# Fitting an antibody to a cupin domain

The surface this antibody covered ran from a short helix through a charged loop and onto neighbouring strands. It belonged to an (S)-ureidoglycine aminohydrolase cupin domain-containing protein from a Gammaproteobacteria bacterium.

Target: MHSKSRLTIVFLCAGLLSPTIADNQNLKTVLPAKISKDDSTGMIFHREDMTATTHSDGHQTEDVTTMLSSDGKFSSGMYRSGKTRLEISRPYGVNEFMYFLSGSITLTSSDGSVMTVHAGEAVTIPKEWTGIFDTDGYEKIWVIHSSDE

Starting antibody Fv: VH: DVQLQESGPSLVKPSQTLSLTCSVTGDSIKINALSWIRKFPGNRLEYMGFVTLNGYTYYNPSLKSRISITRDTSKNQYYLDLNSVTTEDTATYYCANLSNGYWGQGTLVTVSA VL: DIVLTQSPATLSVTPGNSVSLSCRASQSISNKLHWYQQKSHESPRLLIKYANQLQSGIPSRFSGSGSGTDFTLSINSVETEDFGMYFCQQRFDLPRTFGGGTKLEIK

Folding the sequences together gives this model.
Amino acid sequence: MHSKSRLTIVFLCAGLLSPTIADNQNLKTVLPAKISKDDSTGMIFHREDMTATTHSDGHQTEDVTTMLSSDGKFSSGMYRSGKTRLEISRPYGVNEFMYFLSGSITLTSSDGSVMTVHAGEAVTIPKEWTGIFDTDGYEKIWVIHSSDE
Amino acid sequence: DVQLQESGPSLVKPSQTLSLTCSVTGDSIKINALSWIRKFPGNRLEYMGFVTLNGYTYYNPSLKSRISITRDTSKNQYYLDLNSVTTEDTATYYCANLSNGYWGQGTLVTVSA
Amino acid sequence: DIVLTQSPATLSVTPGNSVSLSCRASQSISNKLHWYQQKSHESPRLLIKYANQLQSGIPSRFSGSGSGTDFTLSINSVETEDFGMYFCQQRFDLPRTFGGGTKLEIK
């Protein structure tokens, strides 16, 4: 989707390192952003700012960014996904914390190790990770740190 | 409930900037983002973009970077600026939250010499 | 952009009869289709969310159905206050898009 915000690209290694020298005018006050109990039940995906995507393999995702830091390097939100299998052959590109509210994922790292993360559990994926991300569907709370900016 | 009200000029000259305000009253907790939509003569509706309470924006690519949507959370106001207008920008402009079905009354803006 | 095609463009009906309005999407949008009514000189009024969820305060003679690409708004026993324009709107993708509308008018 050419019109999608860069925030909806959870699995992209942005790749372009751009030295950004922030000044005081780029550091505007960002208010605390709550993910409420109702949001966690999936009501957040009814928000005006929800972005949906149909991916090339046909699976659908919904993404709501609840907070983006003024420097663009720290963000959080909620995401849900249908069934998919993704091969991450280049580094993941961001550090991402994921807390699963429903469903599960299976991560097969490039060294062959396998981990399944279920609802009620969390995983953090480092920016250098490569492997296979496999799921029958899930819903997560996520936090992303990007050092490429 | 939430009430939305557009305000601003009804006539703008070509090449000028169209500037509108949306005032939000009532239970604003249900507004996480505010959208602008316009209705052209002939009933065609065009989604222009949104801004969130946290300042994140989306703009329809069709507006070719002429658009700016901002907000002032202390005043519960949202703003639309559309630069370099032409007669093709003549429309009724609405602020809205489509997710909850809240719309302003709409304001007709005519772009004419 | 996702194109929504509404048909018919105009629908003439005698009050008391039932009608169906069509909205077809250029790609699957799952159930993410809303229906609005707009009468002359009024703001759009949300009738149906997510293809089939009737909104509070909307008469039960209105109903919606469909999924994927084909959606229908049905009005059983049309009343005189129902005449006006009806739009479908998708919230699957950005930009949000609207159908061209169906004008419901008295026969």
């Amino acid at each position: 989707m050419h019109s999608k915000s860069r925030l909806t690209i959870v699995f992209l290694c942005a790749g372009l390192l751009s030295p950004t020298i922030a000044d005081n005018q780029n550091l505007k006050t960002v208010l605390p952003a709550k993910i409420s109990k109702d949001d966690s039940t999936g009501m957040i995906f009814h928000r005006e700012d929800m972005t949906a995507t149909t991916h090339s393999d046909g699976h659908q995702t919904e993404d709501v960014t609840t907070m983006l830091s003024s420097d663009g390097k720290f963000s959080s939100g909620m995401y849900r996904s249908g069934k998919t299998r993704l091969e991450i052959s280049r580094p993941y590109g961001v550090n991402e914390f994921m807390y699963f509210l429903s469903g599960s994922i299976t991560l097969t790292s490039s060294d062959g190790s396998v981990m399944t993360v279920h609802a009620g559990e969390a995983v953090t994926i480092p920016k250098e990770w490569t492997g296979i991300f496999d799921t029958d569907g899930y819903e997560k709370i996520w936090v992303i740190h990007s050092s490429d900016e | 409930d939430v009430q939305l009200q557009e305000s601003g000029p009804s006539l703008v000259k070509p090449s000028q900037t169209l500037s509108l305000t949306c005032s939000v009253t009532g239970d604003s907790i249900k507004i996480n983002a505010l959208s602008w939509i316009r209705k052209f003569p002939g009933n065609r509706l065009e989604y222009m973009g949104f801004v969130t309470l946290n300042g994140y924006t989306y703009y329809n690519p069709s507006l070719k970077s002429r658009i700016s949507i901002t907000r002032d959370t202390s005043k519960n106001q949202y703003y639309l600026d559309l630069n370099s207008v032409t007669t093709e920008d003549t429309a009724t402009y609405y602020c809205a939250n489509l997710s909850n079905g809240y719309w302003g009354q709409g304001t007709l803006v005519t772009v004419s010499a | 952009d996702i194109v929504l095609t509404q048909s018919p463009a105009t629908l003439s009906v005698t009050p008391g009869n039932s009608v169906s309005l069509s909205c077809r999407a250029s790609q699957s949008i799952s159930n993410k289709l809303h229906w609005y009514q707009q009468k002359s000189h009024e703001s759009p009024r949300l009738l149906i969310k997510y293809a089939n969820q009737l909104q509070s305060g909307i008469p039960s003679r209105f109903s919606g159905s469909g999924s994927g690409t084909d959606f229908t708004l049905s009005i059983n026993s049309v009343e005189t206050e129902d005449f006006g324009m009806y739009f479908c709107q998708q919230r699957f993708d950005l930009p949000r898009t609207f159908g061209g509308g169906t004008k419901l008018e008295i026969k």

Every structure and effect here came from a computer model's view of the interface, not from measurement. H: and L: mark the antibody's heavy and light chains, each numbered sequentially, and target residues have no prefix. Each design was built on the current lead, initially the starting antibody.

## 1. L:Ser30Ile and L:Leu94His

L:Ser30 grazed Gln60, while L:Leu94 rested against Thr51. Predicted binding after the two mutations was greatly reduced. The model could not place the antibody confidently, and neither change could be blamed alone.

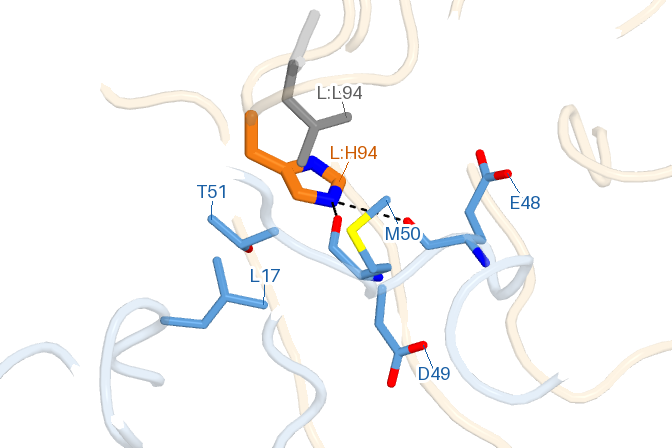
L:Leu94His near target residues Glu48 to Thr51, with the old side chain gray, the new one orange and the target blue. These views use one predicted model apiece and draw its polar contacts as dashes; the description keeps to bonds found in a majority of the models.

## 2. H:Ser99Asn and L:Ser28Arg

H:Ser99 hydrogen-bonded to Glu48 and the backbone of His46, whereas L:Ser28 had no steady partner. The direction for predicted binding was steeply downward. No reliable complex emerged. Asparagine may have been too large for serine's niche, though the arginine could also have contributed.

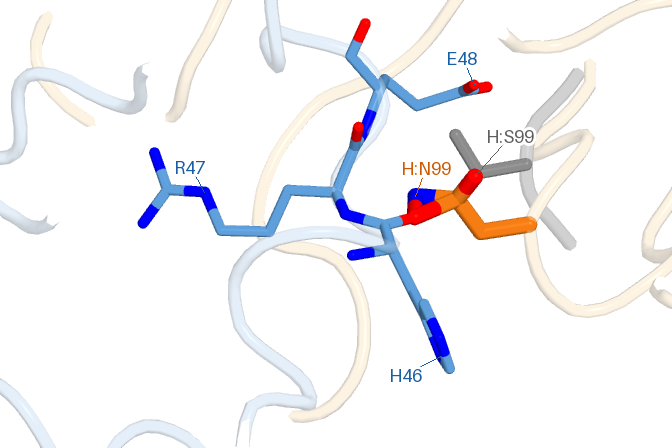
H:Ser99Asn beside His46, Arg47 and Glu48.

## 3. H:Asn97Glu

H:Asn97 lay against Glu48. The variant's modelled grip was far looser than before. Its contacts were uncertain, but placing one negative charge beside another probably caused repulsion.

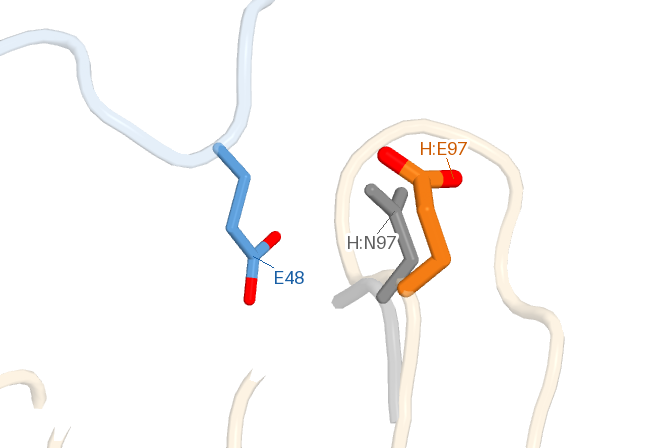
H:Asn97Glu beside Glu48, overlaid on the earlier design's pose.

## 4. L:Tyr50Thr

L:Tyr50 leaned on His46 and hydrogen-bonded to it. Predicted binding after the mutation was about unchanged, and the current lead stayed. Threonine only brushed His46, suggesting that tyrosine's ring and hydrogen bond were dispensable.

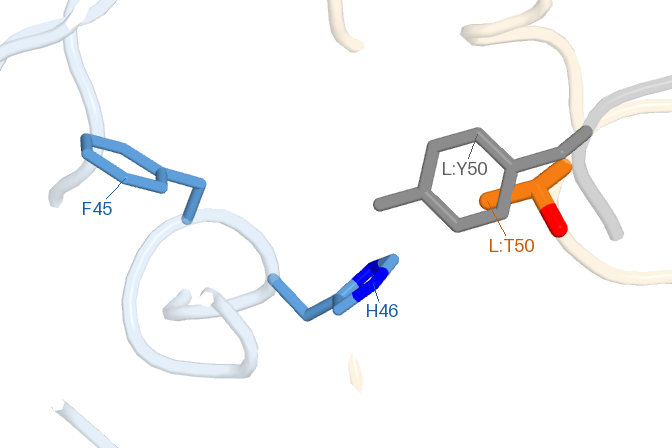
L:Tyr50Thr beside Phe45 and His46.

## 5. L:Ser28Asp

L:Ser28, in the light chain's first binding loop, made no lasting target contact. Predicted binding moved upward, and this design became the current lead. Aspartate hydrogen-bonded to Gln60, and L:Phe92 gained packing against Thr53. A carboxylate readily accepts hydrogen bonds from glutamine's amide, which plausibly secured this edge of the interface.

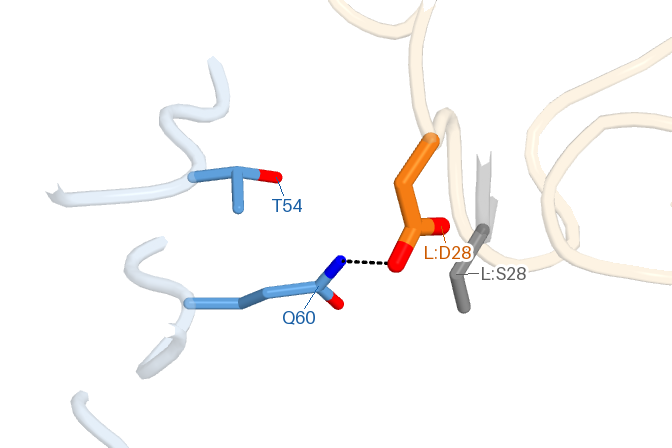
L:Ser28Asp with Thr54 and Gln60.

## 6. L:Asp28Leu and L:Leu94Val

L:Asp28 held the new bond to Gln60, while L:Leu94 now only skimmed Thr51. This variant's computed grip was much weaker than the current lead's. Its placement was unresolved. Leucine's side chain cannot hydrogen-bond, a likely cost, although valine's effect was not separated out.

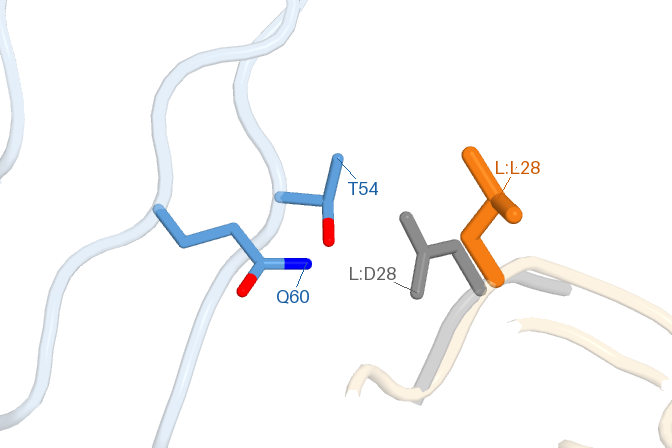
L:Asp28Leu with Thr54 and Gln60, overlaid on the earlier design's pose.

## 7. H:Asn54Gln and L:Tyr50Lys

In the current lead, H:Asn54 hydrogen-bonded to the backbone of Leu31 and Pro32 and touched Ala33, while L:Tyr50 engaged His46. Binding after these mutations was predicted to fall sharply. No trustworthy arrangement appeared. Glutamine's extra length, lysine's charge or both might have been responsible.

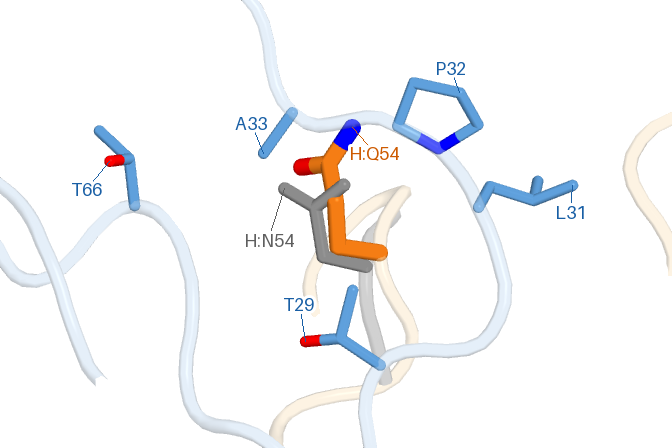
H:Asn54Gln among Leu31, Pro32, Ala33 and Thr66.

## 8. L:Phe92Thr

L:Phe92 bonded backbone to backbone with Ala52 and packed against Ala52, Thr53, Thr54 and Gln60. The prediction for binding pointed strongly downward. The new contacts could not be established, but threonine was probably too small to cover the strand surface as the ring had.

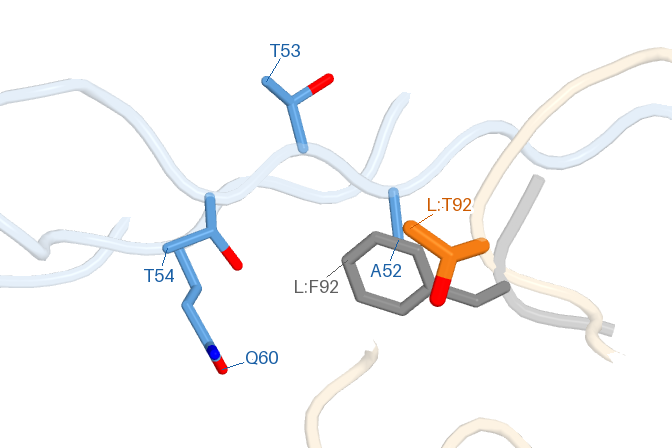
L:Phe92Thr with Ala52, Thr53, Thr54 and Gln60.

## 9. H:Asn97Arg and H:Ser99Gly

In the heavy chain's third binding loop, H:Asn97 now just grazed Glu48, while H:Ser99 bonded to Glu48 and the His46 backbone. The variant's expected grip was far looser. No confident fit was found. Any attraction between arginine and Glu48 may have been outweighed by its bulk or by the loss of serine's hydroxyl.

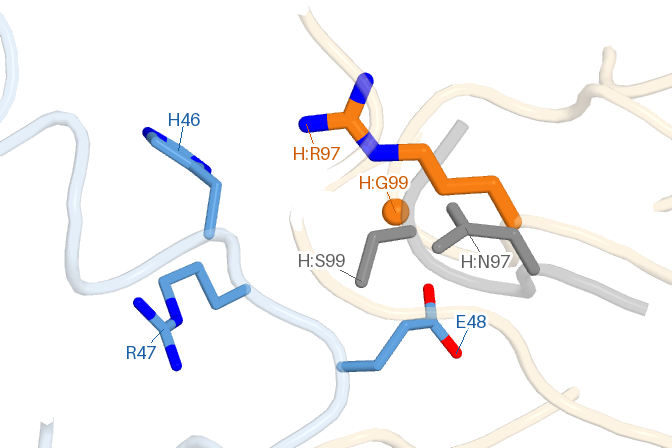
H:Asn97Arg and H:Ser99Gly beside His46, Arg47 and Glu48.

## 10. H:Leu98Phe

H:Leu98 nestled against Glu48 and hydrogen-bonded to it through its own backbone. Modelled binding after the mutation was greatly reduced. The geometry was uncertain, but a rigid ring may have crowded the loop and displaced that backbone.

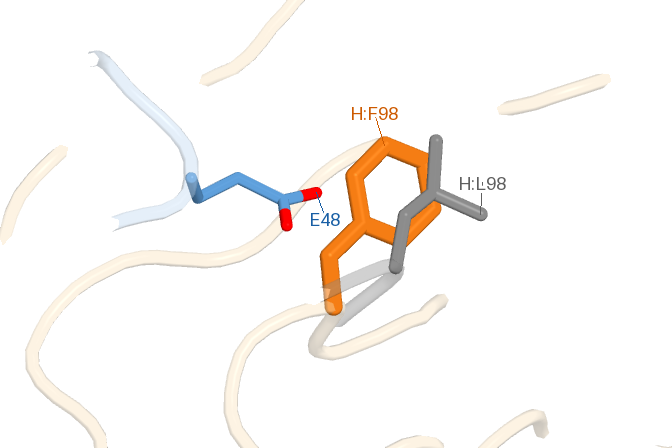
H:Leu98Phe beside Glu48, overlaid on the earlier design's pose.

## 11. H:Leu98His

The same leucine beside Glu48 became histidine. Predicted binding headed steeply downward. Again there was no dependable complex. With both polar and nonpolar rings faring poorly, leucine's shape seemed to matter.

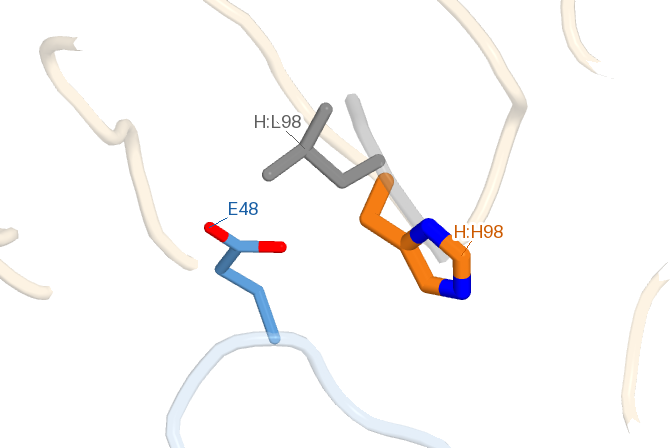
H:Leu98His beside Glu48.

## 12. H:Asn32Gly and L:Tyr50Ile

H:Asn32 rested on Arg47, and L:Tyr50 packed and bonded with His46. The variant's predicted hold was much looser than before. Its position remained unclear. Threonine's tolerance at L:50 cast some suspicion on the flexible glycine, but isoleucine was never tested alone.

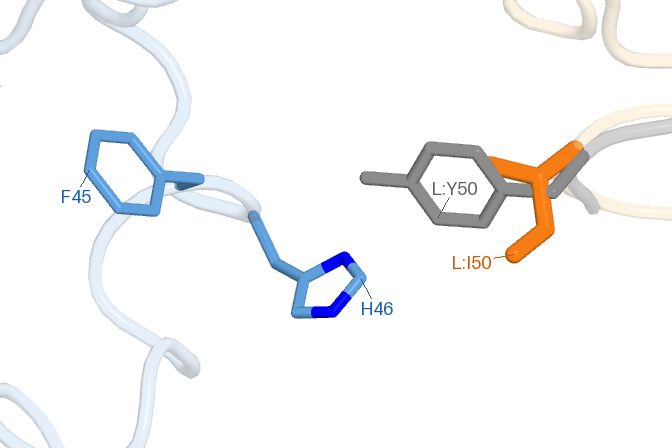
L:Tyr50Ile with Phe45 and His46, overlaid on the earlier design's pose.

## 13. H:Asn54Tyr

H:Asn54, in the heavy chain's second binding loop, met the target loop from Leu31 to Ala33. Computed binding after the mutation dropped heavily. No contacts could be assigned reliably. Tyrosine, like glutamine earlier, may have been too long for a site so near the target backbone.

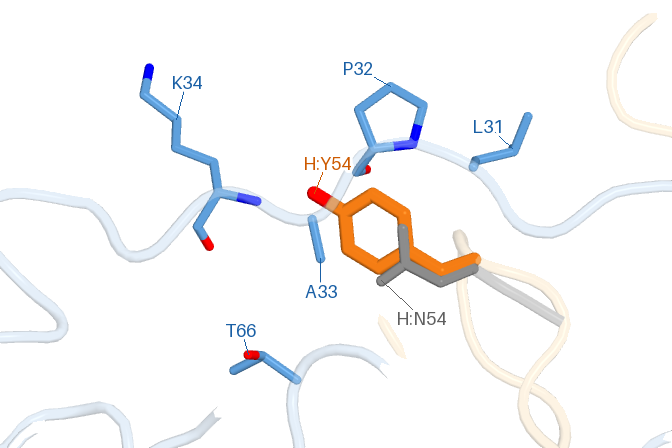
H:Asn54Tyr with Leu31, Pro32, Ala33 and Thr66, overlaid on the earlier design's pose.

## 14. L:Arg96His

L:Arg96 hydrogen-bonded to the backbone of Glu48 and Met50. The direction for predicted binding was sharply downward. The model settled on no convincing complex. Histidine probably lacked the reach that let arginine donate hydrogen bonds to those backbone carbonyls.

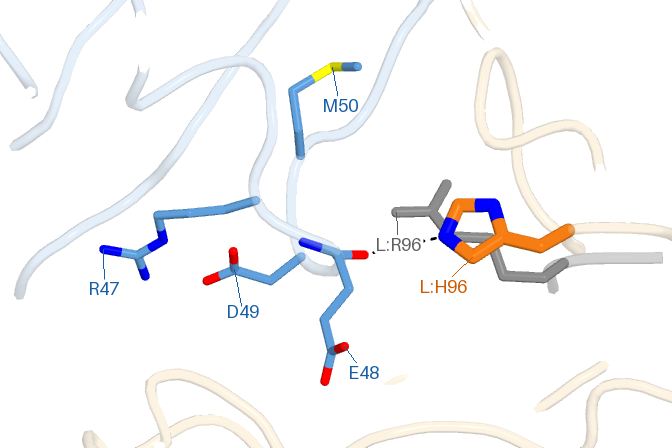
L:Arg96His with Arg47, Glu48, Asp49 and Met50.

## 15. L:Arg91His

L:Arg91, in the light chain's third binding loop, bonded to the backbone of His46 and Arg47 and pressed against His46. The variant's predicted grip was tighter than before, making it the current lead.

Histidine kept the Arg47 bond and packed against Glu48. Elsewhere, H:Asn54 traded its bond to the Leu31 backbone for one to the Thr66 backbone, and H:Ser99 and L:Tyr50 lost their hydrogen bonds to His46. The compact ring may have let the target loop settle better, even at the expense of those bonds.

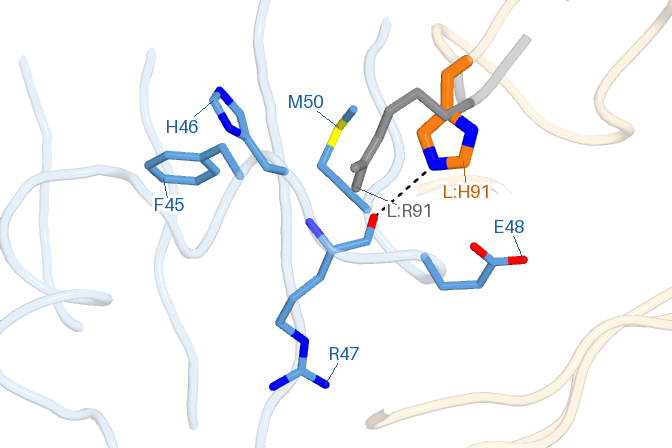
L:Arg91His with Phe45, His46, Arg47, Glu48 and Met50.

## 16. H:Tyr56Asn and L:Gln55Glu

H:Tyr56 lay against Leu68, while L:Gln55 had no steady target contact. Predicted binding after these mutations improved, and both were kept.

The new asparagine only brushed Thr66, and the glutamate found no stable partner. H:Asn54 gained packing against Leu31 and L:Leu94 against Thr51, while L:Phe92 lost its packing against Gln60. These shifts did not clearly explain the gain, and neither mutation could be credited alone.

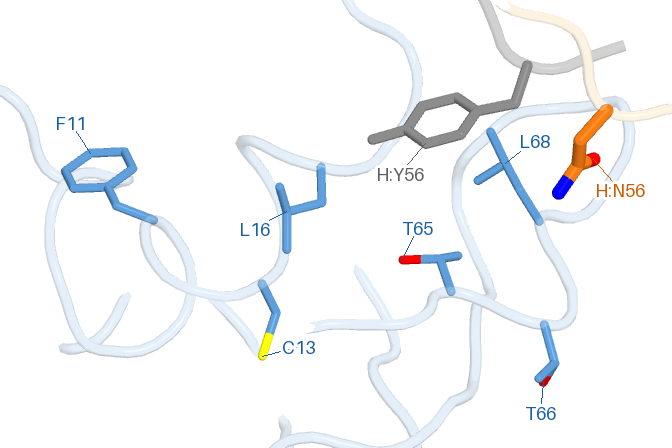
H:Tyr56Asn with target residues including Thr65, Thr66 and Leu68.

## What this target wanted

Design 16 was the best overall, with far better predicted binding than the start. It carried L:Ser28Asp, L:Arg91His, H:Tyr56Asn and L:Gln55Glu.

Final antibody: VH: DVQLQESGPSLVKPSQTLSLTCSVTGDSIKINALSWIRKFPGNRLEYMGFVTLNGNTYYNPSLKSRISITRDTSKNQYYLDLNSVTTEDTATYYCANLSNGYWGQGTLVTVSA VL: DIVLTQSPATLSVTPGNSVSLSCRASQDISNKLHWYQQKSHESPRLLIKYANQLESGIPSRFSGSGSGTDFTLSINSVETEDFGMYFCQQHFDLPRTFGGGTKLEIK

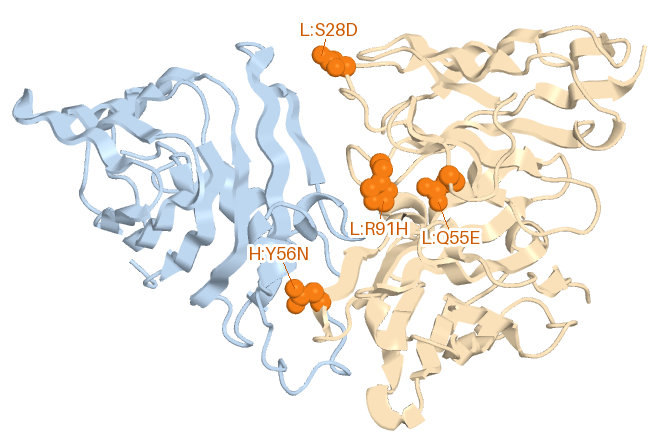
The final complex, with the target pale blue, the antibody pale orange and side chains that differ from the start as orange spheres.

The predictions favored a snug, hydrogen-bonding pocket around Glu48. H:Ser35 and H:Ser99 supplied small hydroxyl side chains, H:Leu98 offered its backbone and aliphatic packing, and H:Ala33 and the compact L:His91 sat alongside. The long L:Arg96 reached the same target loop's backbone, while H:Phe50 and H:Thr52 lay against Asp49.

Along the strands, the predictions favored a broad aromatic ring at L:92 and a hydrogen-bond acceptor, aspartate, at L:28 facing Gln60. The salt bridge from L:Lys32 to Glu62 persisted but was never tested. A short amide suited H:54, whereas hydrogen bonds to His46 appeared expendable.

The changes to avoid, by these predictions, were a negative charge at H:97 beside Glu48, rings at H:98 or H:54, and shorter side chains at L:92 or L:96. Local fit seemed decisive: the same swap of arginine for histidine raised predicted binding at L:91 and sharply lowered it at L:96.